# Fitting a nanobody to an acetyltransferase-domain surface

The target is an N-acetyltransferase domain-containing protein from unclassified Marinomonas.

Target sequence: MINDVQLRQASIQDAEQLLAWRNDELTRLSSHTQDLIEVAQHQVWLERSLKNTNRKLVIAVYQDEDIGSLRADYDRKKQAWELSWTLAPNYRGRGLAKEMVLVFANSIKDAICAEVKETNLASVRVAEYAGLTFTHQQHQVLFFSRSELCTSQD

Starting nanobody: EVQLVESGGGLVQAGDSLRLSCTASGRLSELSIRAWFRQAPGKEREFVSVIAWVTGRTDYADSVRGRFSISADSAKNTVYLQMNSLKPEDTAVYYCAVANRLISFLGVTEDQFDHWGQGTQVTVSS

Everything below is computed: a structure prediction model supplies the structures, and its scoring of the interface, not a laboratory assay, decides each outcome. Residues are numbered sequentially along each chain.

## The CDR3 tip and the outer part of CDR2

The first design combines R57S + L102M + S104T, one swap in CDR2 and two in CDR3. It is a better predicted binder than the starting nanobody. The binder's Arg57 packs on the target's Thr133; Ser57 instead hydrogen-bonds to the target's Glu128. Met102 stays on target Phe134, as Leu102 did, and residue 104 still only grazes Phe134 and Thr135. The new polar contact with Glu128 may help, but the three swaps cannot be separated. All three join the template.

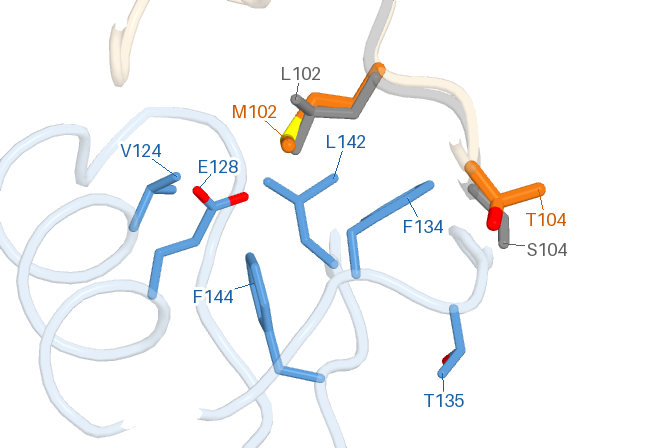
Close-up of L102M and S104T, with the old side chains in gray, the new ones in orange and target residues including Phe134, Thr135 and Leu142 in blue. In every panel, a dashed line is a polar contact in that particular model; some don't hold up in repeat predictions, and the text doesn't count them.

The next design is E30P + M102L + T104N, touching CDR1 and CDR3. It is a much poorer predicted binder, and the template stands. In the template, Glu30 packs on target Leu121, Met102 on Phe134, and Thr104 lies at the edge of Phe134 and Thr135. With the swaps, the model no longer places the nanobody reliably, so there are no new contacts to read. Proline stiffens a backbone, which may disturb CDR1, though any of the three could be responsible.

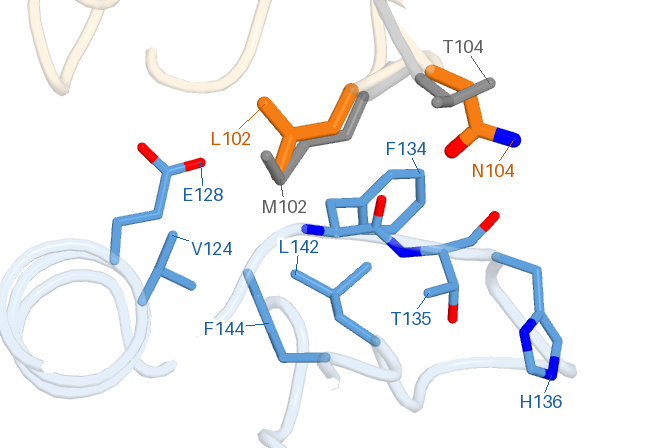
Close-up of M102L and T104N, laid onto the earlier design's pose, near target Phe134, Thr135 and Leu142.

## Leu31 and its neighbors across the interface

L31N changes a single CDR1 residue. The modelled interface deteriorates badly, and the swap is dropped. Leu31 sits against the target's Glu118, Leu121 and Leu142, a largely greasy setting. Asparagine is of similar size but polar, so it probably gives up hydrophobic contact there. The prediction finds no dependable arrangement for the variant.

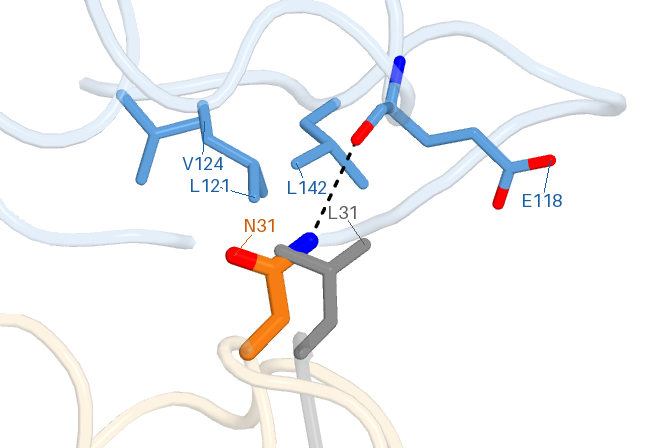
Close-up of L31N beside target Glu118, Leu121, Val124 and Leu142.

L31K puts a long, positively charged side chain at the same place. This too is predicted to impair binding severely, so Leu31 remains. One might hope for attraction between lysine and the target's acidic Glu118, but the model offers no trustworthy pose in which to see it. A likely reason is that a charge is poorly suited to the neighboring Leu121 and Leu142.

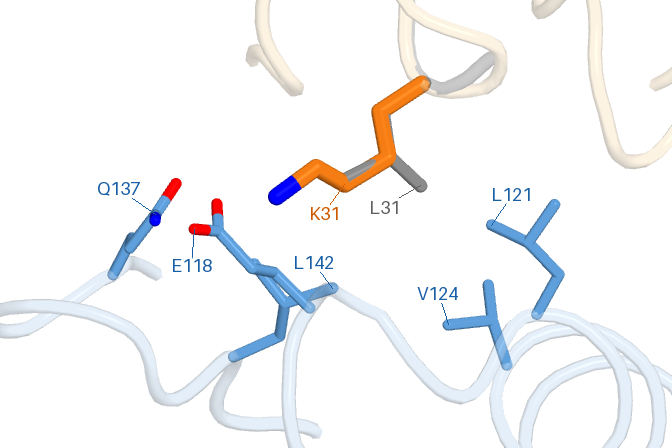
Close-up of L31K, laid onto the earlier design's pose, near target Glu118, Leu121 and Leu142.

T104V returns to CDR3 and trades threonine's hydroxyl for a methyl group, with little change in size. The result is a far poorer predicted binder, and Thr104 is kept. On contacts alone this is surprising: Val104 packs on target Phe134 and Thr135, where Thr104 only brushes them. The whole pose shifts, however, and the listed contacts do not explain the loss. More contact at one residue does not guarantee a better interface.

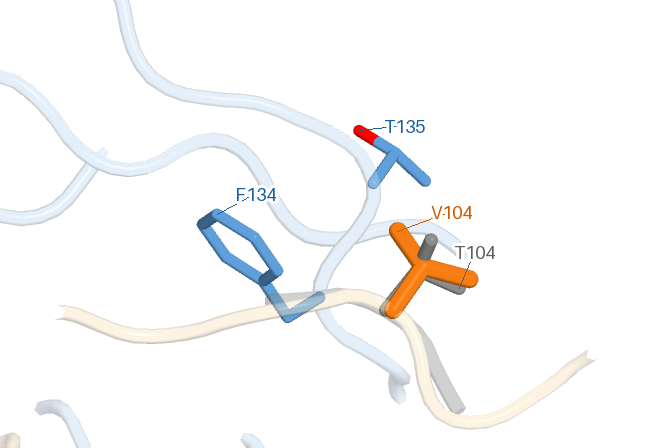
Close-up of T104V beside target Phe134 and Thr135.

## CDR2 and CDR3 on either side of the target helix

I33T + A52R pairs a CDR1 swap with one in CDR2. The design is predicted to improve binding, and both swaps enter the template. Residue 33 has no steady contact with the target before or after. Ala52 has none either, but Arg52 forms a salt bridge with target Glu128, on the same helix as Leu121 and Arg125. Met102 also gains packing on Leu142 and Phe144. The pairing of opposite charges is the likeliest source of the gain, although I33T was not tested separately.

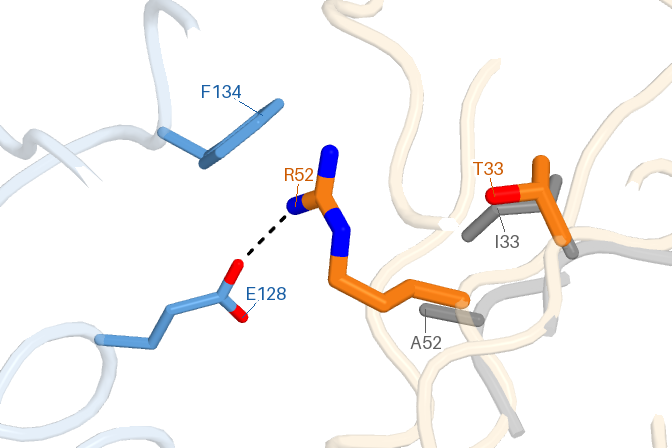
Close-up of A52R and I33T, with target Glu128 and Phe134.

L31Y + V54L + M102I alters one residue in each CDR. It proves a much poorer predicted binder, leaving the template as it was. There, Leu31 packs on target Glu118, Leu121 and Leu142; Val54 packs on Leu121 and Arg125, with a backbone hydrogen bond to Arg125; and Met102 reaches Val124, Phe134, Leu142 and Phe144. None of these can be traced in the variant, whose placement is unreliable. All three replacements are largely hydrophobic, so their shapes may fit less well, but the blame cannot be assigned.

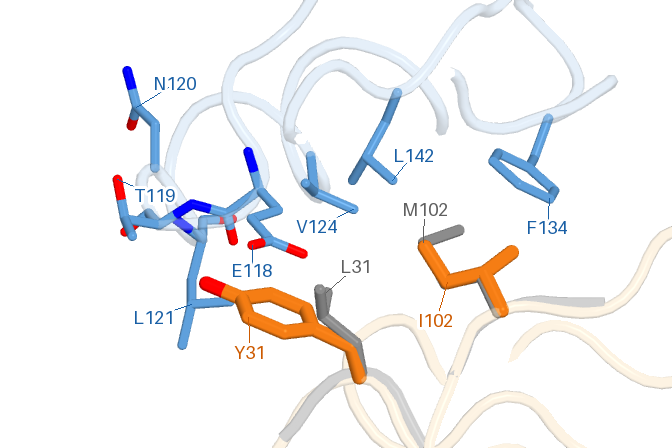
Close-up of L31Y and M102I, laid onto the earlier design's pose, near target Leu121, Phe134 and Leu142.

T104S removes one methyl group from the CDR3 side chain and restores the residue of the starting nanobody. The modelled interface improves, and Ser104 is carried forward. Thr104 merely skims target Phe134 and Thr135, whereas Ser104 packs on Thr135. The smaller side chain, still polar, may allow a closer approach to this strand.

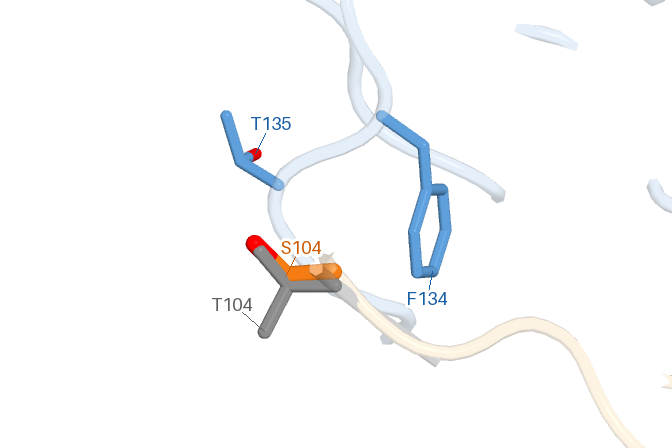
Close-up of T104S beside target Phe134 and Thr135.

S57R + M102R + S104N brings two positive charges and a larger polar side chain. Predicted binding is far poorer, so none is retained. In the template, Ser57 hydrogen-bonds to target Glu128, Met102 covers Val124, Phe134, Leu142 and Phe144, and Ser104 rests on Thr135. The model gives no dependable pose for the replacements. Arginine at 102 would set a charge against a mostly hydrophobic patch, a plausible problem, but the bundle does not isolate it.

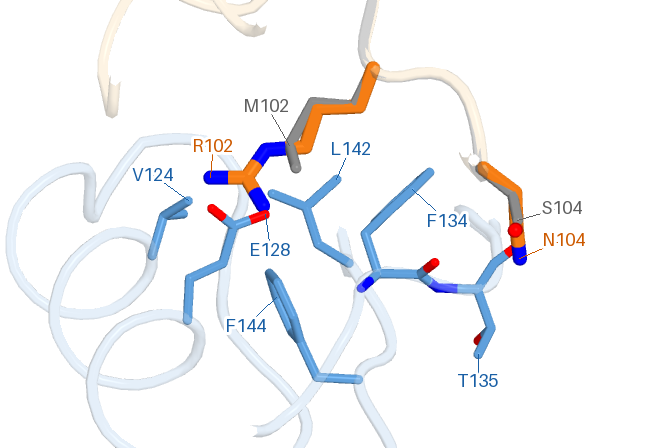
Close-up of M102R and S104N, laid onto the earlier design's pose, near target Phe134, Thr135, Leu142 and Phe144.

## The Glu128 contact and the hydrophobic patch

R52A + M102L shortens one side chain in CDR2 and reshapes another in CDR3. The outcome is a much poorer predicted binder, and the template keeps Arg52 and Met102. Ala52 no longer reaches the target, so the salt bridge with Glu128 is gone. Leu102 holds Phe134 but loses Val124, Leu142 and Phe144. Losing the charge pair and part of the greasy contact would both be expected to hurt; this design alone cannot weigh them.

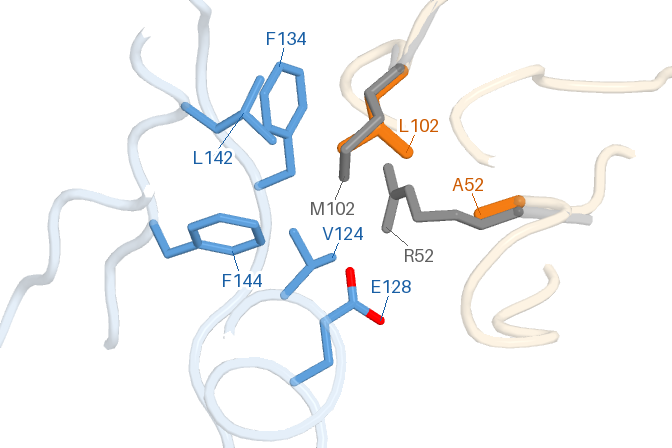
Close-up of M102L and R52A, with target Glu128, Phe134, Leu142 and Phe144.

L31F enlarges the CDR1 side chain and makes it aromatic, while keeping it hydrophobic. It is predicted to impair binding severely, and Leu31 stays. The template's contacts with target Glu118, Leu121 and Leu142 cannot be followed into the variant, for which no pose is reliable. Since greasiness is preserved, the bulk or flat shape of the ring is the more likely difficulty.

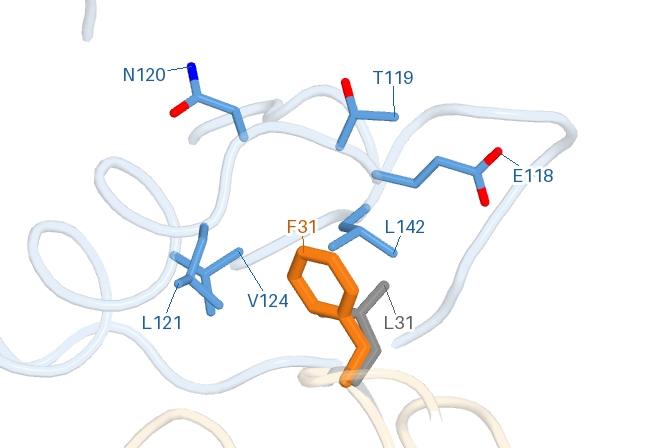
Close-up of L31F beside target Glu118, Leu121, Val124 and Leu142.

M102L + L106R changes two CDR3 residues while Arg52 remains. Predicted binding is essentially unchanged, and the template is not replaced. Leu102 packs on target Phe134 and Leu142, giving up Val124 and Phe144; residue 106 has no steady target contact in either form. Leucine at 102 therefore seems tolerable in this setting, unless L106R hides a cost. That makes the missing Arg52 a stronger suspect in the R52A + M102L design.

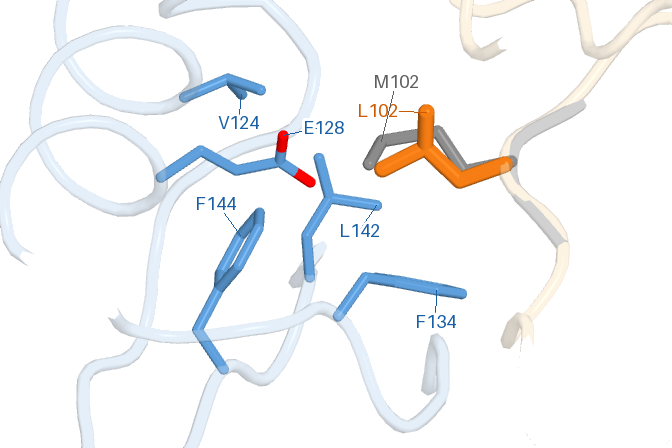
Close-up of M102L, with target Val124, Phe134, Leu142 and Phe144.

L31V + R52Y + I103F spreads its swaps over all three CDRs. The modelled interface deteriorates markedly, and the template is unchanged. It had Leu31 on target Glu118, Leu121 and Leu142, Arg52 paired with Glu128, and Ile103 lightly touching Phe134. The variant has no credible placement. Tyrosine cannot supply arginine's positive charge, which may matter, but the other two swaps could contribute as well.

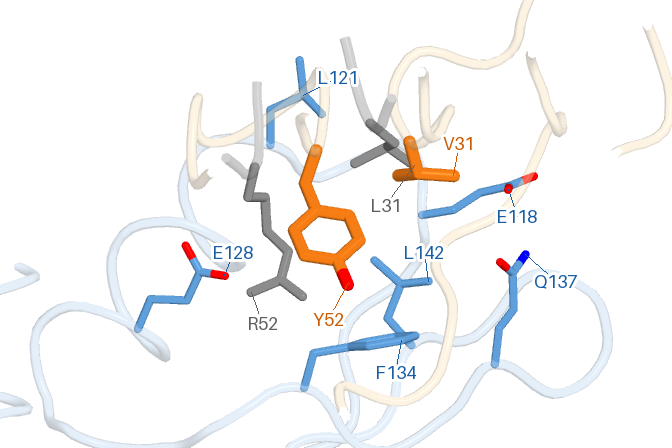
Close-up of L31V and R52Y, with target Glu118, Leu121, Glu128 and Leu142.

R52S + M102L tests a small polar residue at 52 alongside leucine at 102. This is again a far poorer predicted binder, so Arg52 and Met102 stay. Ser52 makes no steady contact with the target, and the Glu128 salt bridge disappears. Leu102 keeps only Phe134, while Thr55 in CDR2 loses its packing on Val124. As with alanine, the lost charge pair is a reasonable explanation, though not an isolated one.

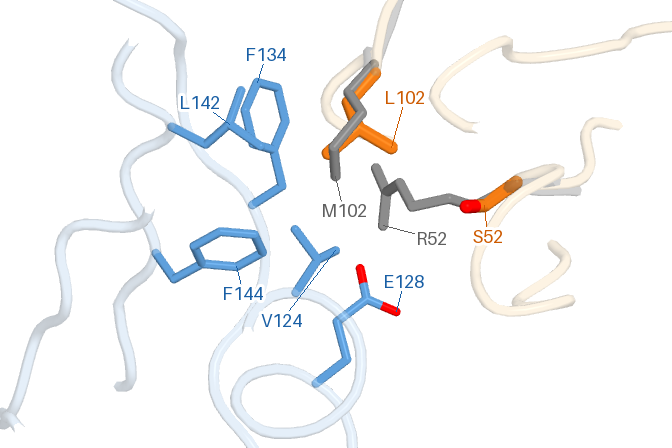
Close-up of M102L and R52S, with target Glu128, Phe134, Leu142 and Phe144.

R52G + I103S + S104A trims three side chains. Predicted binding falls sharply, and the template continues as before. At stake are Arg52's salt bridge with target Glu128, Ile103's light touch on Phe134 and Ser104's packing on Thr135. None can be assessed in the variant, because its pose is not trustworthy. Glycine has no side chain with which to meet Glu128, a likely handicap within an unresolved mixture.

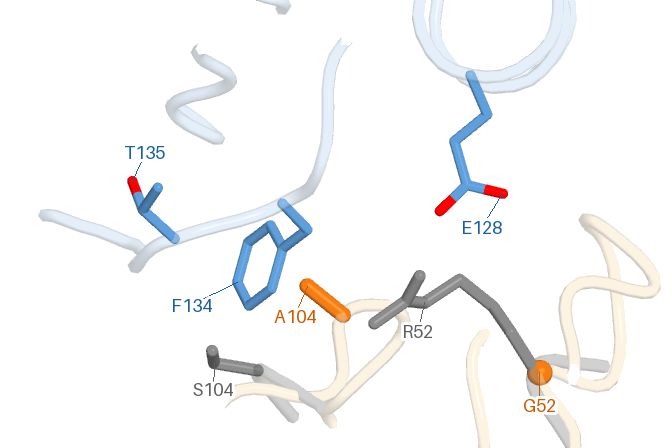
Close-up of S104A and R52G, laid onto the earlier design's pose, near target Glu128, Phe134 and Thr135.

## CDR2 along the helix, facing CDR3

R52L + V54I + S57R rearranges CDR2 and moves its arginine from 52 to 57. The design is on a par with the template in predicted binding, and the template is retained. Leu52 just grazes target Glu128, but Arg57 now forms the salt bridge with it and packs on Thr133. Ile54 keeps Val54's packing on Leu121 and Arg125 and adds Val124. Against this, Leu31 exchanges Leu142 for Val124, and Thr55 loses both its hydrogen bond to Glu128 and its packing on Val124. Relocating the positive charge probably preserves much of the interaction.

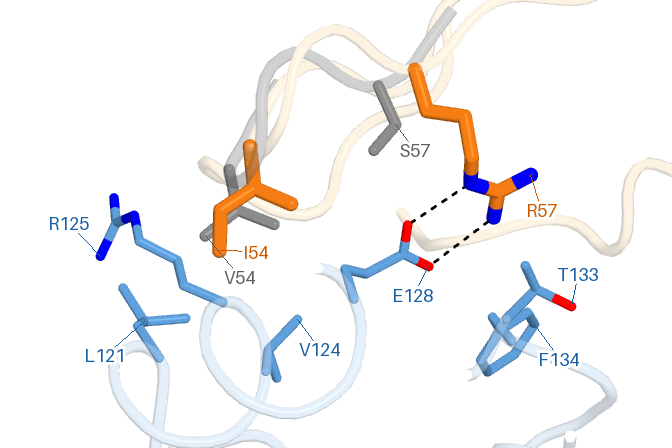
Close-up of V54I and S57R, with target Leu121, Val124, Arg125, Glu128 and Thr133.

R52K keeps the positive charge at 52 on a different side chain. It is nonetheless a much poorer predicted binder, and Arg52 stays. Lys52 still packs on target Glu128 and still forms a salt bridge. Yet the pose shifts, with Leu31 losing Glu118 and Met102 losing Leu142. Those losses may contribute, but the contacts do not fully explain so large a drop. Charge alone is evidently not enough for the model here.

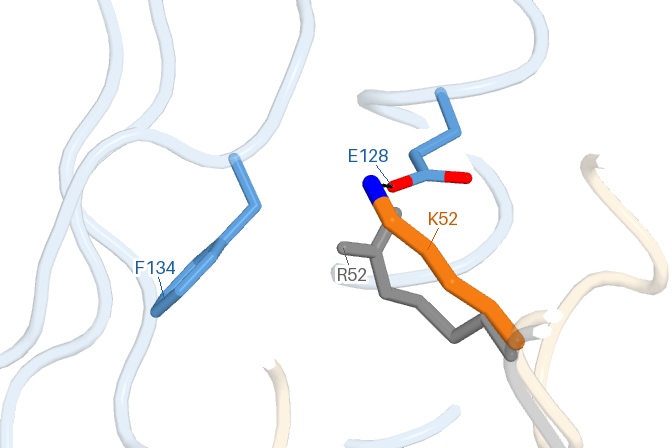
Close-up of R52K, with target Glu128 and Phe134.

V54F + S57N + M102F adds two aromatic rings and a longer polar side chain. The modelled interface deteriorates severely, and all three swaps are set aside. The template has Val54 on target Leu121 and Arg125, Ser57 hydrogen-bonded to Glu128, and Met102 spread over Val124, Phe134, Leu142 and Phe144. The variant yields no reliable pose to compare. The rings may be too bulky or rigid for these places, but no single swap can be singled out.

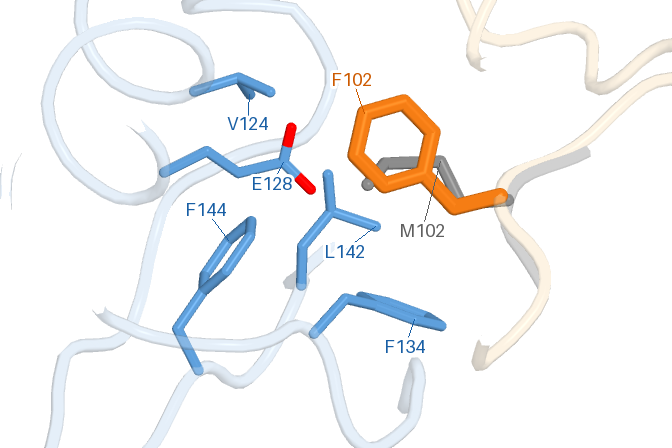
Close-up of M102F, with target Val124, Phe134, Leu142 and Phe144.

## The best design

The template now standing is the best overall. It differs from the starting nanobody by I33T + A52R + R57S + L102M, with serine at 104 as at the outset. It is a far better predicted binder than the start, though the model is only moderately confident in its interface.

Best design: EVQLVESGGGLVQAGDSLRLSCTASGRLSELSTRAWFRQAPGKEREFVSVIRWVTGSTDYADSVRGRFSISADSAKNTVYLQMNSLKPEDTAVYYCAVANRMISFLGVTEDQFDHWGQGTQVTVSS

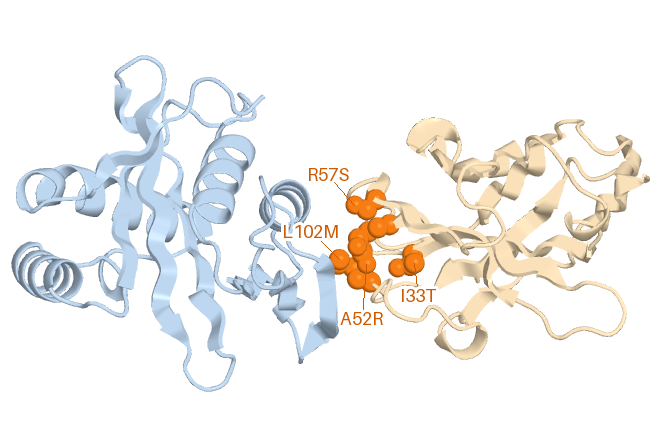
The whole final complex, with the target in pale blue, the binder in pale orange and the side chains that differ from the start as orange spheres.

## What this target wants from a binder

The predictions favor a nanobody that grips the target helix with CDR1 and CDR2 while CDR3 covers the neighboring strands.

At 31, they favor leucine, facing target Glu118, Leu121 and Leu142. Asparagine, lysine and phenylalanine each fail alone; tyrosine and valine appear only in failing combinations. A medium-sized, non-aromatic, hydrophobic side chain seems to be needed, and polar, charged or aromatic ones are best avoided.

Across from Glu128, they favor a positive charge, preferably arginine at 52 with serine at 57. Arginine at 57 can apparently take over when 52 is leucine and 54 is isoleucine. Lysine at 52 is a poor substitute despite keeping the salt bridge. Alanine, serine, glycine and tyrosine at 52 all occur in failing mixtures, so the case against each is suggestive.

At 54, a compact, branched hydrophobic residue suits Leu121 and Arg125: valine works, and isoleucine is tolerated in combination. Leucine and phenylalanine remain doubtful, as both were tried only in failing groups. Thr55, which contacts Val124, Arg125 and Glu128, was never varied, and keeping it is the cautious choice.

At 102, a flexible hydrophobic side chain suits the patch formed by Val124, Phe134, Leu142 and Phe144. Methionine is the favored choice, with leucine acceptable in at least one setting. Arginine, isoleucine and phenylalanine are unproven risks, never tested alone.

At 104, beside Thr135, small and polar is favored: serine outranks threonine, and valine fails alone. Asparagine and alanine are unresolved. The broader lesson is to judge the whole predicted pose, since a swap can keep or even add local contacts and still weaken the modelled interface.